# Mutating a nanobody against a bacterial UBP-type domain

The target is a bacterial UBP-type domain-containing protein, and the sequence used here may represent just one domain of it.

Target sequence: MATECKHIEQAGNPEPRTNGCEECLKMGAQWVHLRRCLECGHVGCCDSSPNKHATKHFHQTKHPVVQSFEPGETWVWCFEDRIFMEDRPEQGDSARI

The binder was a 124-residue nanobody (VHH), numbered here sequentially along the chain and not by an antibody scheme.

Starting sequence: QVQLQQSGGGLVQAGGSLRLSCAASGRILRYFAMGWFRQAPGKEREFVGGINRLGDTTTYADSVRGRFTISRDDAKATVYLQMNSLKPEDTAVYYCATGLDKYVNTDEDTYYIWGQGTQVTVSS

The two are predicted to dock like this:
Amino acid sequence: MATECKHIEQAGNPEPRTNGCEECLKMGAQWVHLRRCLECGHVGCCDSSPNKHATKHFHQTKHPVVQSFEPGETWVWCFEDRIFMEDRPEQGDSARI
Amino acid sequence: QVQLQQSGGGLVQAGGSLRLSCAASGRILRYFAMGWFRQAPGKEREFVGGINRLGDTTTYADSVRGRFTISRDDAKATVYLQMNSLKPEDTAVYYCATGLDKYVNTDEDTYYIWGQGTQVTVSS
């Protein structure tokens, strides 16, 4: 699969660190939709949410790629290159089996 | 790659109508709401209106409410801005954009994917 973004090609598939927006859970806030950081597994809320923790996480860490953490969605976004992809290159998923 | 390809602008006399198109590559419209912005010469870019992912809710700036209508055609992966009763002050470059979310936001800083822009010129 050819992409124009090396960050997406090289992104991992870390387990999500929380089952909700990590920061919102700690502070008792609500979110609308969730994103999973493909570098560290941080789960943060989207820009329609009051706190926008996924975007803040990018600014704080420079981890460039998120994947939707909503049921049935597989799309990824690279903040650095501003590239959306519906699917990403296969990661070593078969090694888990 | 992901693109929003715009068309439909041009020159029109005051009181006239234009329809702008924003064709999305990939399945952008499957996932996301779409917004329209405009920028007149020497002015800040401003929100014009938007349509949520489902297409059942539209939002408009006060300056265009009642004159502009946004619709989507999912089969053509295209969002439209119908502009009626055009005024010289509607002259601007118009942009479609998406913020990677299902809901319209009026804050342009939440929009990451932008069309190339379409000039609309309304003569008196």

The site on the target combined an aromatic patch (Trp75, Trp77, Phe79 and Phe84) with a polar region around His33, Arg35 and the Cys46–Asp47–Ser48 loop. The acidic Glu73 and Glu86 lay alongside. All structures and effects described here came from computation, not experiment.

Each mutant was compared with the parent sequence, meaning the best design up to that point. Mutated positions belong to the nanobody, and the residues they touched belong to the target.

## CDR3 and the polar region

The first mutant was D101G+Y103F. In CDR3, Asp101 had packed against Cys46 and Ser48 and hydrogen-bonded to Ser48, while Tyr103 had rested on Val32 and His33. Binding-wise, the mutant was predicted to be severely impaired. It could not be placed reliably on the target. Glycine removes the hydrogen-bonding carboxylate and loosens the backbone, probably a greater disruption than losing a tyrosine hydroxyl, though the two were not separated.

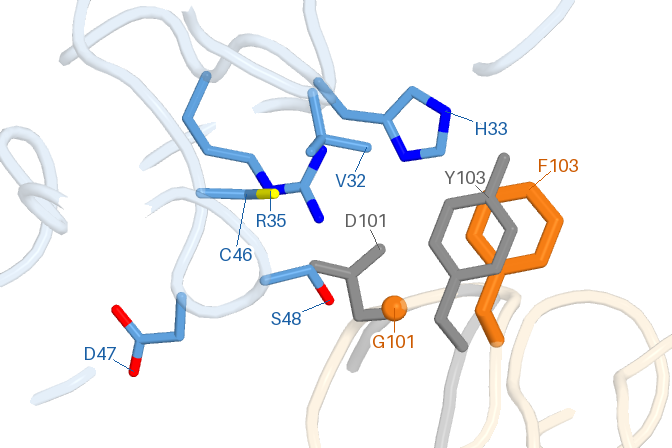
D101G+Y103F near Val32, His33, Cys46 and Ser48, with old side chains in gray, new ones in orange and target residues in blue. In every panel, a dashed line is a polar contact in that particular model; the text goes by what most predictions agree on, which may be fewer bonds.

L100G+I113T altered two CDR3 residues that had packed on Trp77, with Leu100 also making a backbone hydrogen bond to Arg35. The mutant's predicted engagement with the target faded sharply. No dependable binding mode emerged, plausibly because both mutations took hydrophobic surface away from the tryptophan.

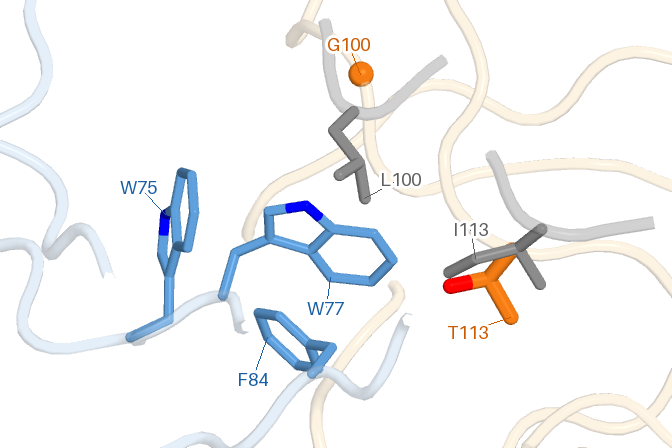
L100G+I113T beside Trp75, Trp77 and Phe84.

L100V+D101R changed the leucine on Trp77 and the aspartate bonded to Ser48. Modelled in complex with the target, this mutant was seemingly a much weaker binder. Its position was uncertain. Valine has less reach than leucine, and arginine would bring a positive charge near the target's Arg35, so either could have contributed.

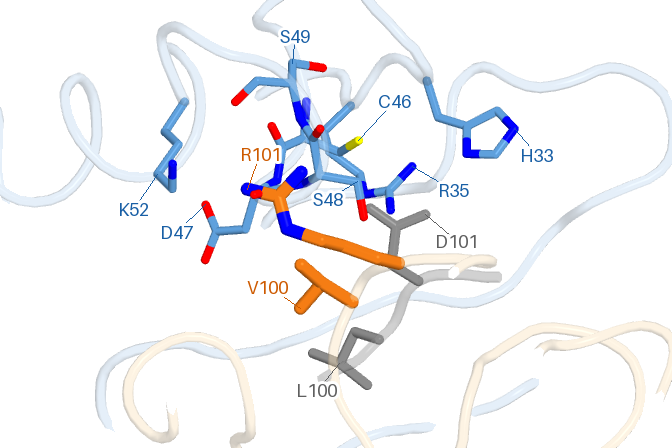
L100V+D101R overlaid on the parent's pose, near Arg35, Cys46, Asp47 and Ser48.

D101M+K102H replaced that same aspartate along with Lys102, which had lain against His33 and formed a salt bridge with Glu73. Predicted binding was impaired. The model again gave no trustworthy placement. Methionine cannot reproduce a carboxylate's hydrogen bonds, and histidine is short and mostly uncharged, so two polar attachments were probably lost.

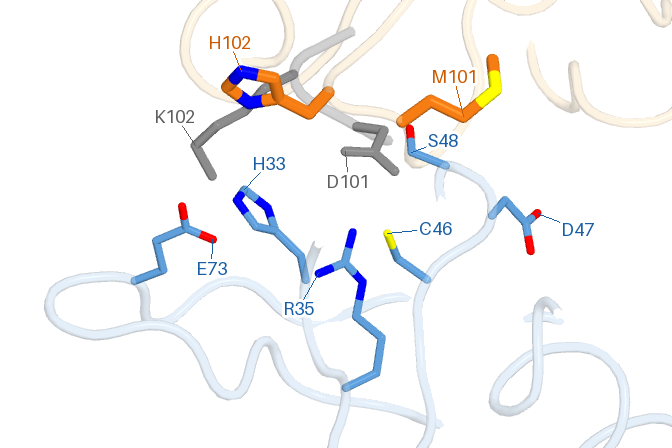
D101M+K102H with His33, Arg35, Ser48 and Glu73.

R53S+D101E paired a mutation of Arg53, a CDR2 residue without lasting target contact, with another replacement of the aspartate at Ser48. Engagement with the target was predicted to intensify greatly. Glu101 formed a salt bridge with Arg35, hydrogen-bonded to the backbones of Asp47 and Ser48, and kept a further bond to Ser48. It also packed on Cys46 and Asp47, despite sharing the latter's charge. Ser53 made no consistent contact, so glutamate's extra reach was the likelier explanation, though it was not tested alone. This mutant became the parent sequence.

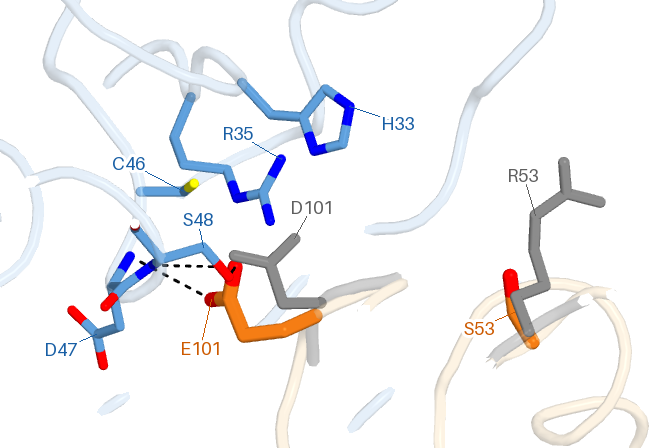
R53S+D101E, showing Arg35, Cys46, Asp47 and Ser48 of the target.

## The aromatic patch and its surroundings

I28L+Y31S lay in CDR1. Ile28 had touched Phe84, while Tyr31 had packed against Glu73, Trp75, Phe84 and Glu86 and hydrogen-bonded to Glu86. In the modelled complex, the mutant appeared to be a weaker binder. Leu28 still met Phe84, and Leu100 now did too, but Ser31 had no lasting contact. The loss of the broad tyrosine ring probably accounted for the decline.

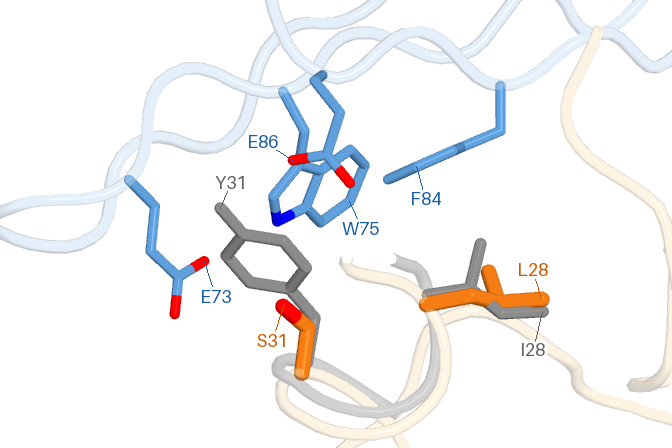
I28L+Y31S with Glu73, Trp75, Phe84 and Glu86.

Y112N+I113L changed two CDR3 neighbours on Trp77, of which Tyr112 had also hydrogen-bonded to Asp47. Binding-wise, this mutant was computed to be impaired. Asn112 stayed on Trp77 without the hydrogen bond, while Leu113 left the ring and only grazed Arg82. Glu101 also drew away from Asp47, and Tyr103 from Val32, suggesting that the disturbance spread along the loop.

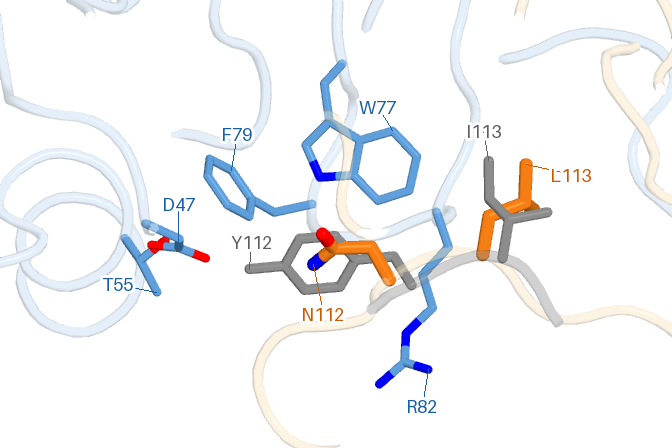
Y112N+I113L among Asp47, Thr55, Trp77, Phe79 and Arg82.

F32I replaced a CDR1 ring that had contacted both Trp75 and Phe84. The mutant's modelled engagement with the target faded. Ile32 reached only Phe84, and a new contact between Leu100 and Phe79 did not compensate. Hydrophobicity alone seemed insufficient, probably because a flat ring was better at spanning the two target aromatics.

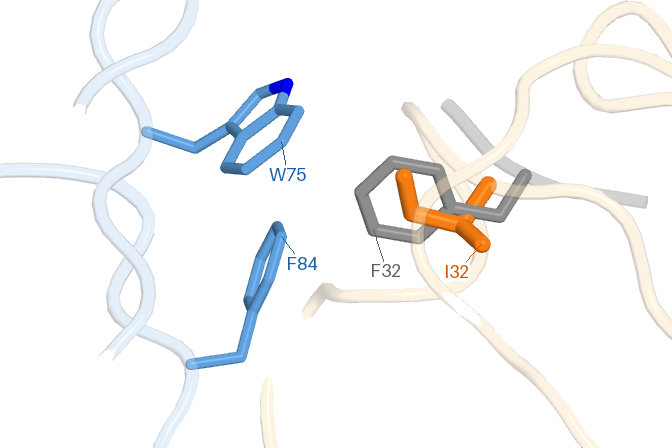
F32I next to Trp75 and Phe84.

Y31K+E101Y exchanged the tyrosine that had lain across Trp75, Phe84 and Glu86, and the glutamate that had linked Arg35 to the Asp47–Ser48 loop. The model made this mutant out to be a far weaker binder. No convincing complex was found. Position 31 had given up its ring and position 101 its negative charge, and either loss might have sufficed.

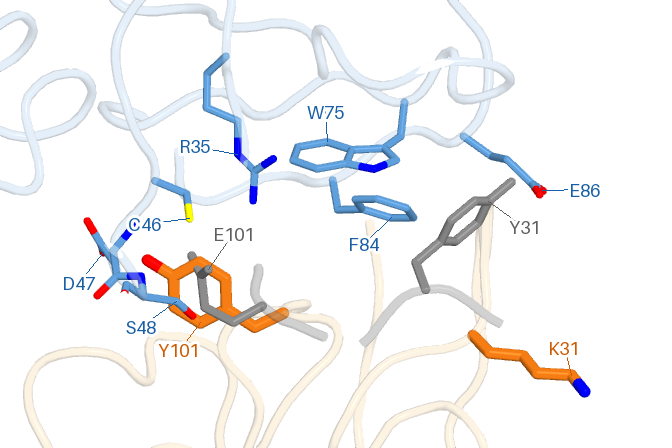
Y31K+E101Y laid onto the parent's pose, with Arg35, Ser48, Trp75, Phe84 and Glu86.

## The acidic edges and the middle of the site

R27P+K102R altered two salt-bridging residues: Arg27 in CDR1 had paired with Glu86, and Lys102 with Glu73. Binding was predicted to be improved. Pro27 lost its salt bridge but still packed on Glu86, and Arg102 kept lysine's contacts with His33 and Glu73. These contacts did not explain the gain. Proline may have stiffened CDR1, or arginine's broad, flat tip may have fitted better. Both mutations passed into the parent sequence.

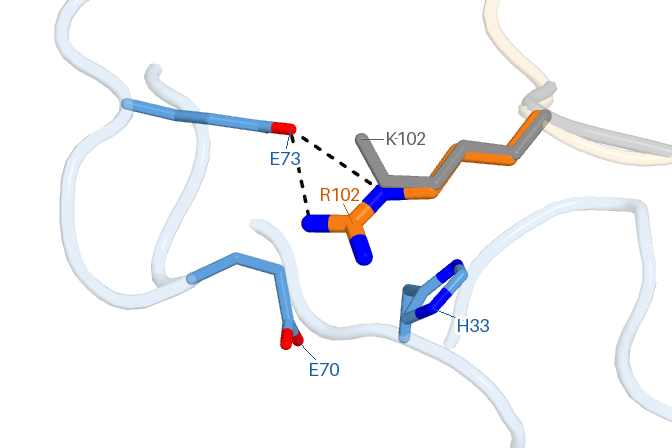
The K102R mutation with His33, Glu70 and Glu73.

L100F+N105A changed Leu100, which by then sat against both Trp75 and Trp77, and Asn105, which had only brushed Asp47 and Ser48. The mutant's computed engagement with the target fell steeply. Phe100 kept the leucine's contacts and added Phe84, but Tyr31 lost Trp75, and Ala105 made no persistent contact. The larger ring may have crowded CDR1, although the alanine could have shared the blame.

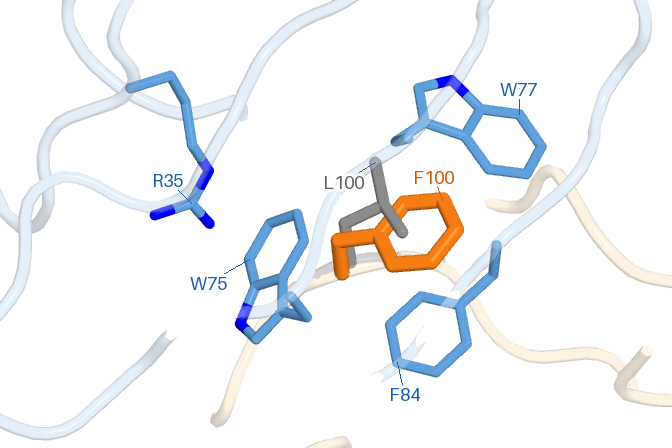
The L100F mutation amid Arg35, Trp75, Trp77 and Phe84.

F32L+T110R replaced the ring on Trp75 and Phe84 and a CDR3 threonine that had packed on Asp47. Modelled with the target, the mutant seemed a much weaker binder. It had no well-defined placement. As with isoleucine, an aliphatic residue at 32 may have fitted poorly, and arginine may have been too bulky at 110 despite the acidic partner nearby.

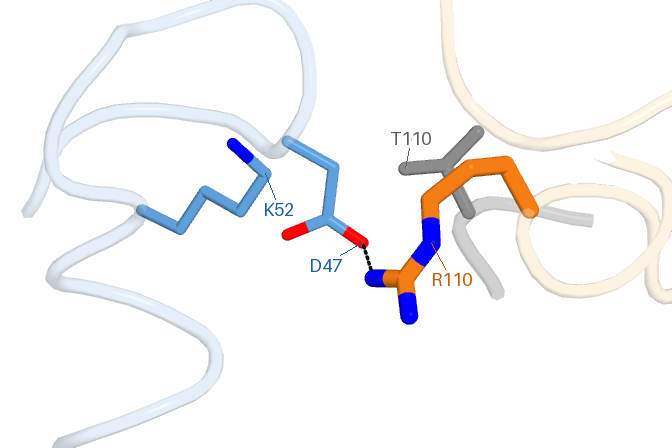
The T110R mutation near Asp47 and Lys52.

E101D+R102G shortened both the glutamate paired with Arg35 and the arginine paired with Glu73. Binding-wise, the prediction was a severe impairment. Asp101 kept the Arg35 salt bridge and a hydrogen bond to Ser48 and gained His33, but lost the backbone bonds to Asp47 and Ser48. Gly102 held no contact, and Tyr112 lost a hydrogen bond to Thr55. Both mutations probably cost something.

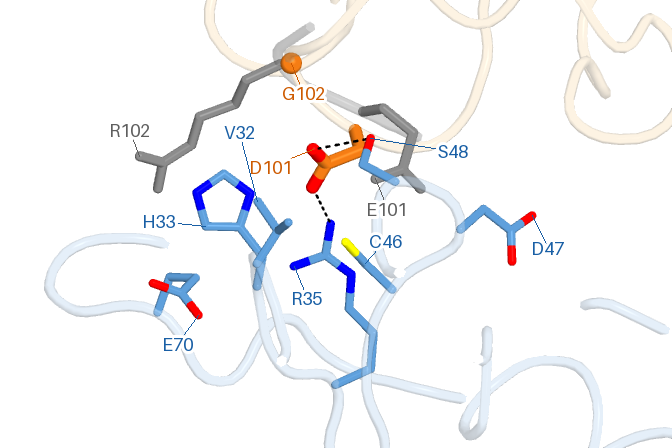
E101D+R102G with His33, Arg35, Cys46, Asp47 and Ser48.

## CDR1 and CDR3 across the site

R30K changed a CDR1 arginine that had formed a salt bridge with Glu86. Predicted engagement with the target remained about steady. Lys30 made the same salt bridge, suggesting that either positive side chain could serve. The parent sequence kept its arginine.

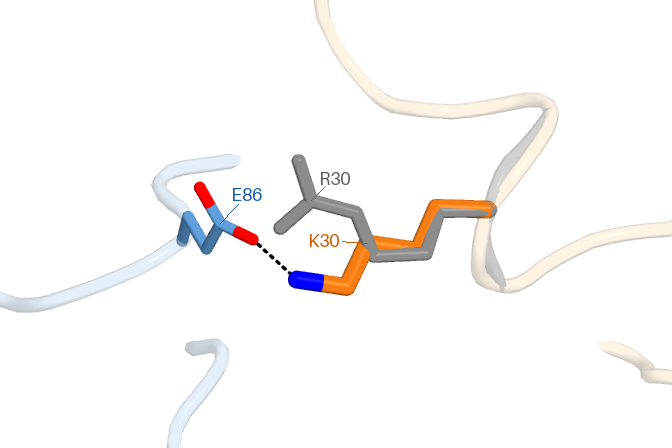
R30K opposite Glu86.

R102S replaced only the arginine that had rested on His33 and paired with Glu73. In the modelled complex, the mutant was seemingly a far weaker binder. Ser102 scarcely reached His33 and made no salt bridge. This single mutation showed that position 102 mattered in its own right and, alongside the histidine and glycine mutants, suggested a need for length and positive charge.

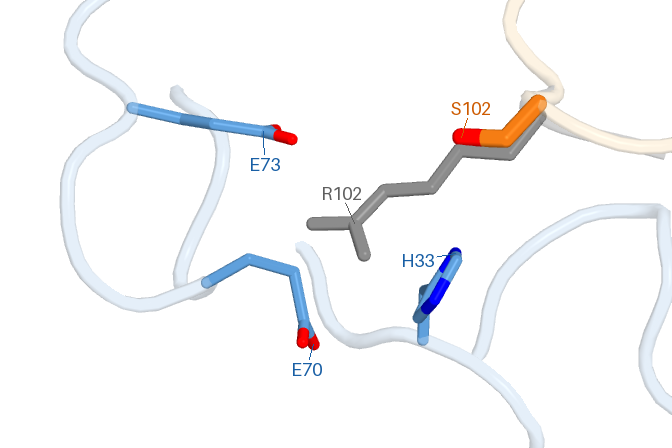
R102S with His33, Glu70 and Glu73.

Y31W+L100Y enlarged two residues that had packed on Trp75, with Tyr31 also bonded to Glu86 and Leu100 also touching Trp77. Binding was computed to be badly impaired. The complex could not be modelled with confidence. Two larger side chains may have overfilled the space, and tryptophan lacked the hydroxyl that probably held Glu86.

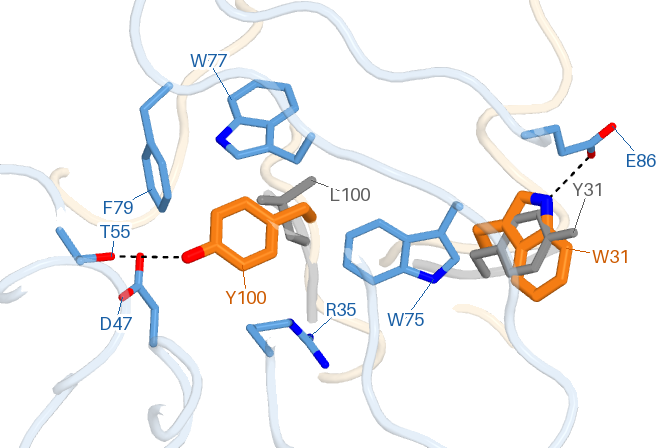
Y31W+L100Y around Arg35, Trp75, Trp77 and Glu86.

F32E replaced the phenylalanine between Trp75 and Phe84 with glutamate. The mutant's expected engagement with the target faded drastically. No reliable arrangement was found, probably because the ring's packing was gone and a carboxylate is costly to bury against aromatic side chains.

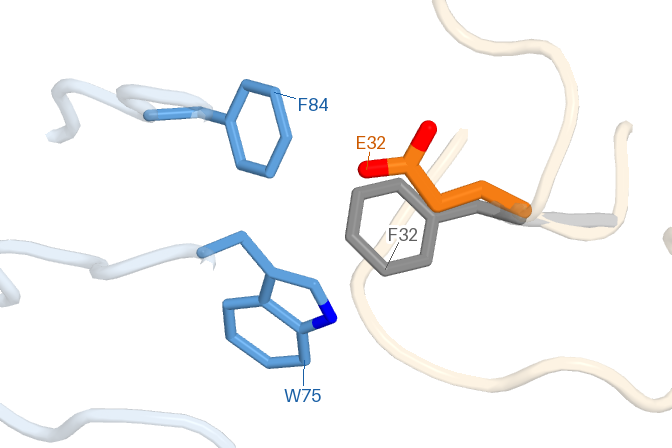
F32E superimposed on the parent's pose, beside Trp75 and Phe84.

N105L changed the CDR3 asparagine that had made only glancing contact with Asp47 and Ser48. Modelled in complex with the target, this mutant appeared to be a stronger binder. Leu105 packed against both residues. Even a polar loop offers carbon and backbone surface, which leucine seemingly covered better than asparagine or the alanine tried earlier. The mutation was kept.

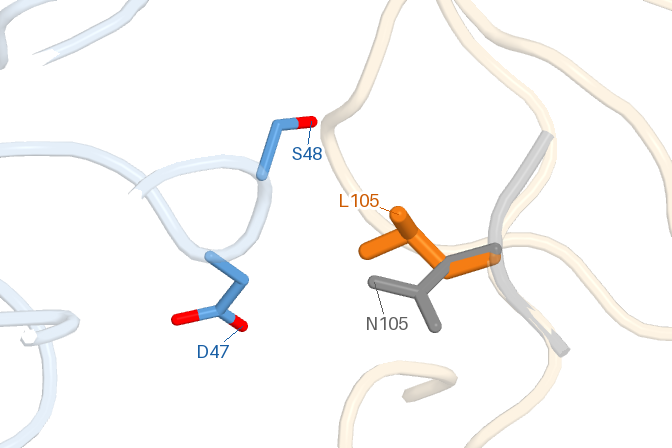
N105L beside Asp47 and Ser48.

## The whole interface

The best design carried R27P+R53S+D101E+K102R+N105L and was predicted to bind far better than the starting nanobody. Its interface was modelled with confidence and included framework contacts from Gln1 to Arg82 and Ile83, and from Val2 to Phe84.

Final sequence: QVQLQQSGGGLVQAGGSLRLSCAASGPILRYFAMGWFRQAPGKEREFVGGINSLGDTTTYADSVRGRFTISRDDAKATVYLQMNSLKPEDTAVYYCATGLERYVLTDEDTYYIWGQGTQVTVSS

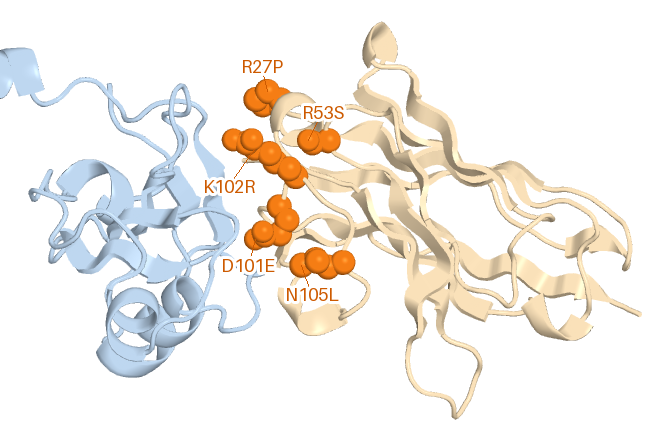
The final complex, with the target in pale blue, the nanobody in pale orange and the side chains that differ from the start as orange spheres.

In the target's polar region, the predictions favored an acidic residue at binder position 101, preferably glutamate, to reach both Arg35 and the Asp47–Ser48 backbone. Next to it they favored a long, positive side chain at 102 for His33 and Glu73, and leucine at 105 to cover the loop. Either arginine or lysine at 30 suited Glu86, whereas position 27 could do without a charge.

On the aromatic patch, they favored keeping the binder's Tyr31 and Phe32 against Trp75 and Phe84, and Leu100, Tyr112 and Ile113 against Trp77, though only position 32 of these was mutated alone. The changes to avoid were removing or reversing the charges at 101 and 102, replacing the CDR1 rings with smaller or charged side chains, and making position 100 either smaller or bulkier than leucine.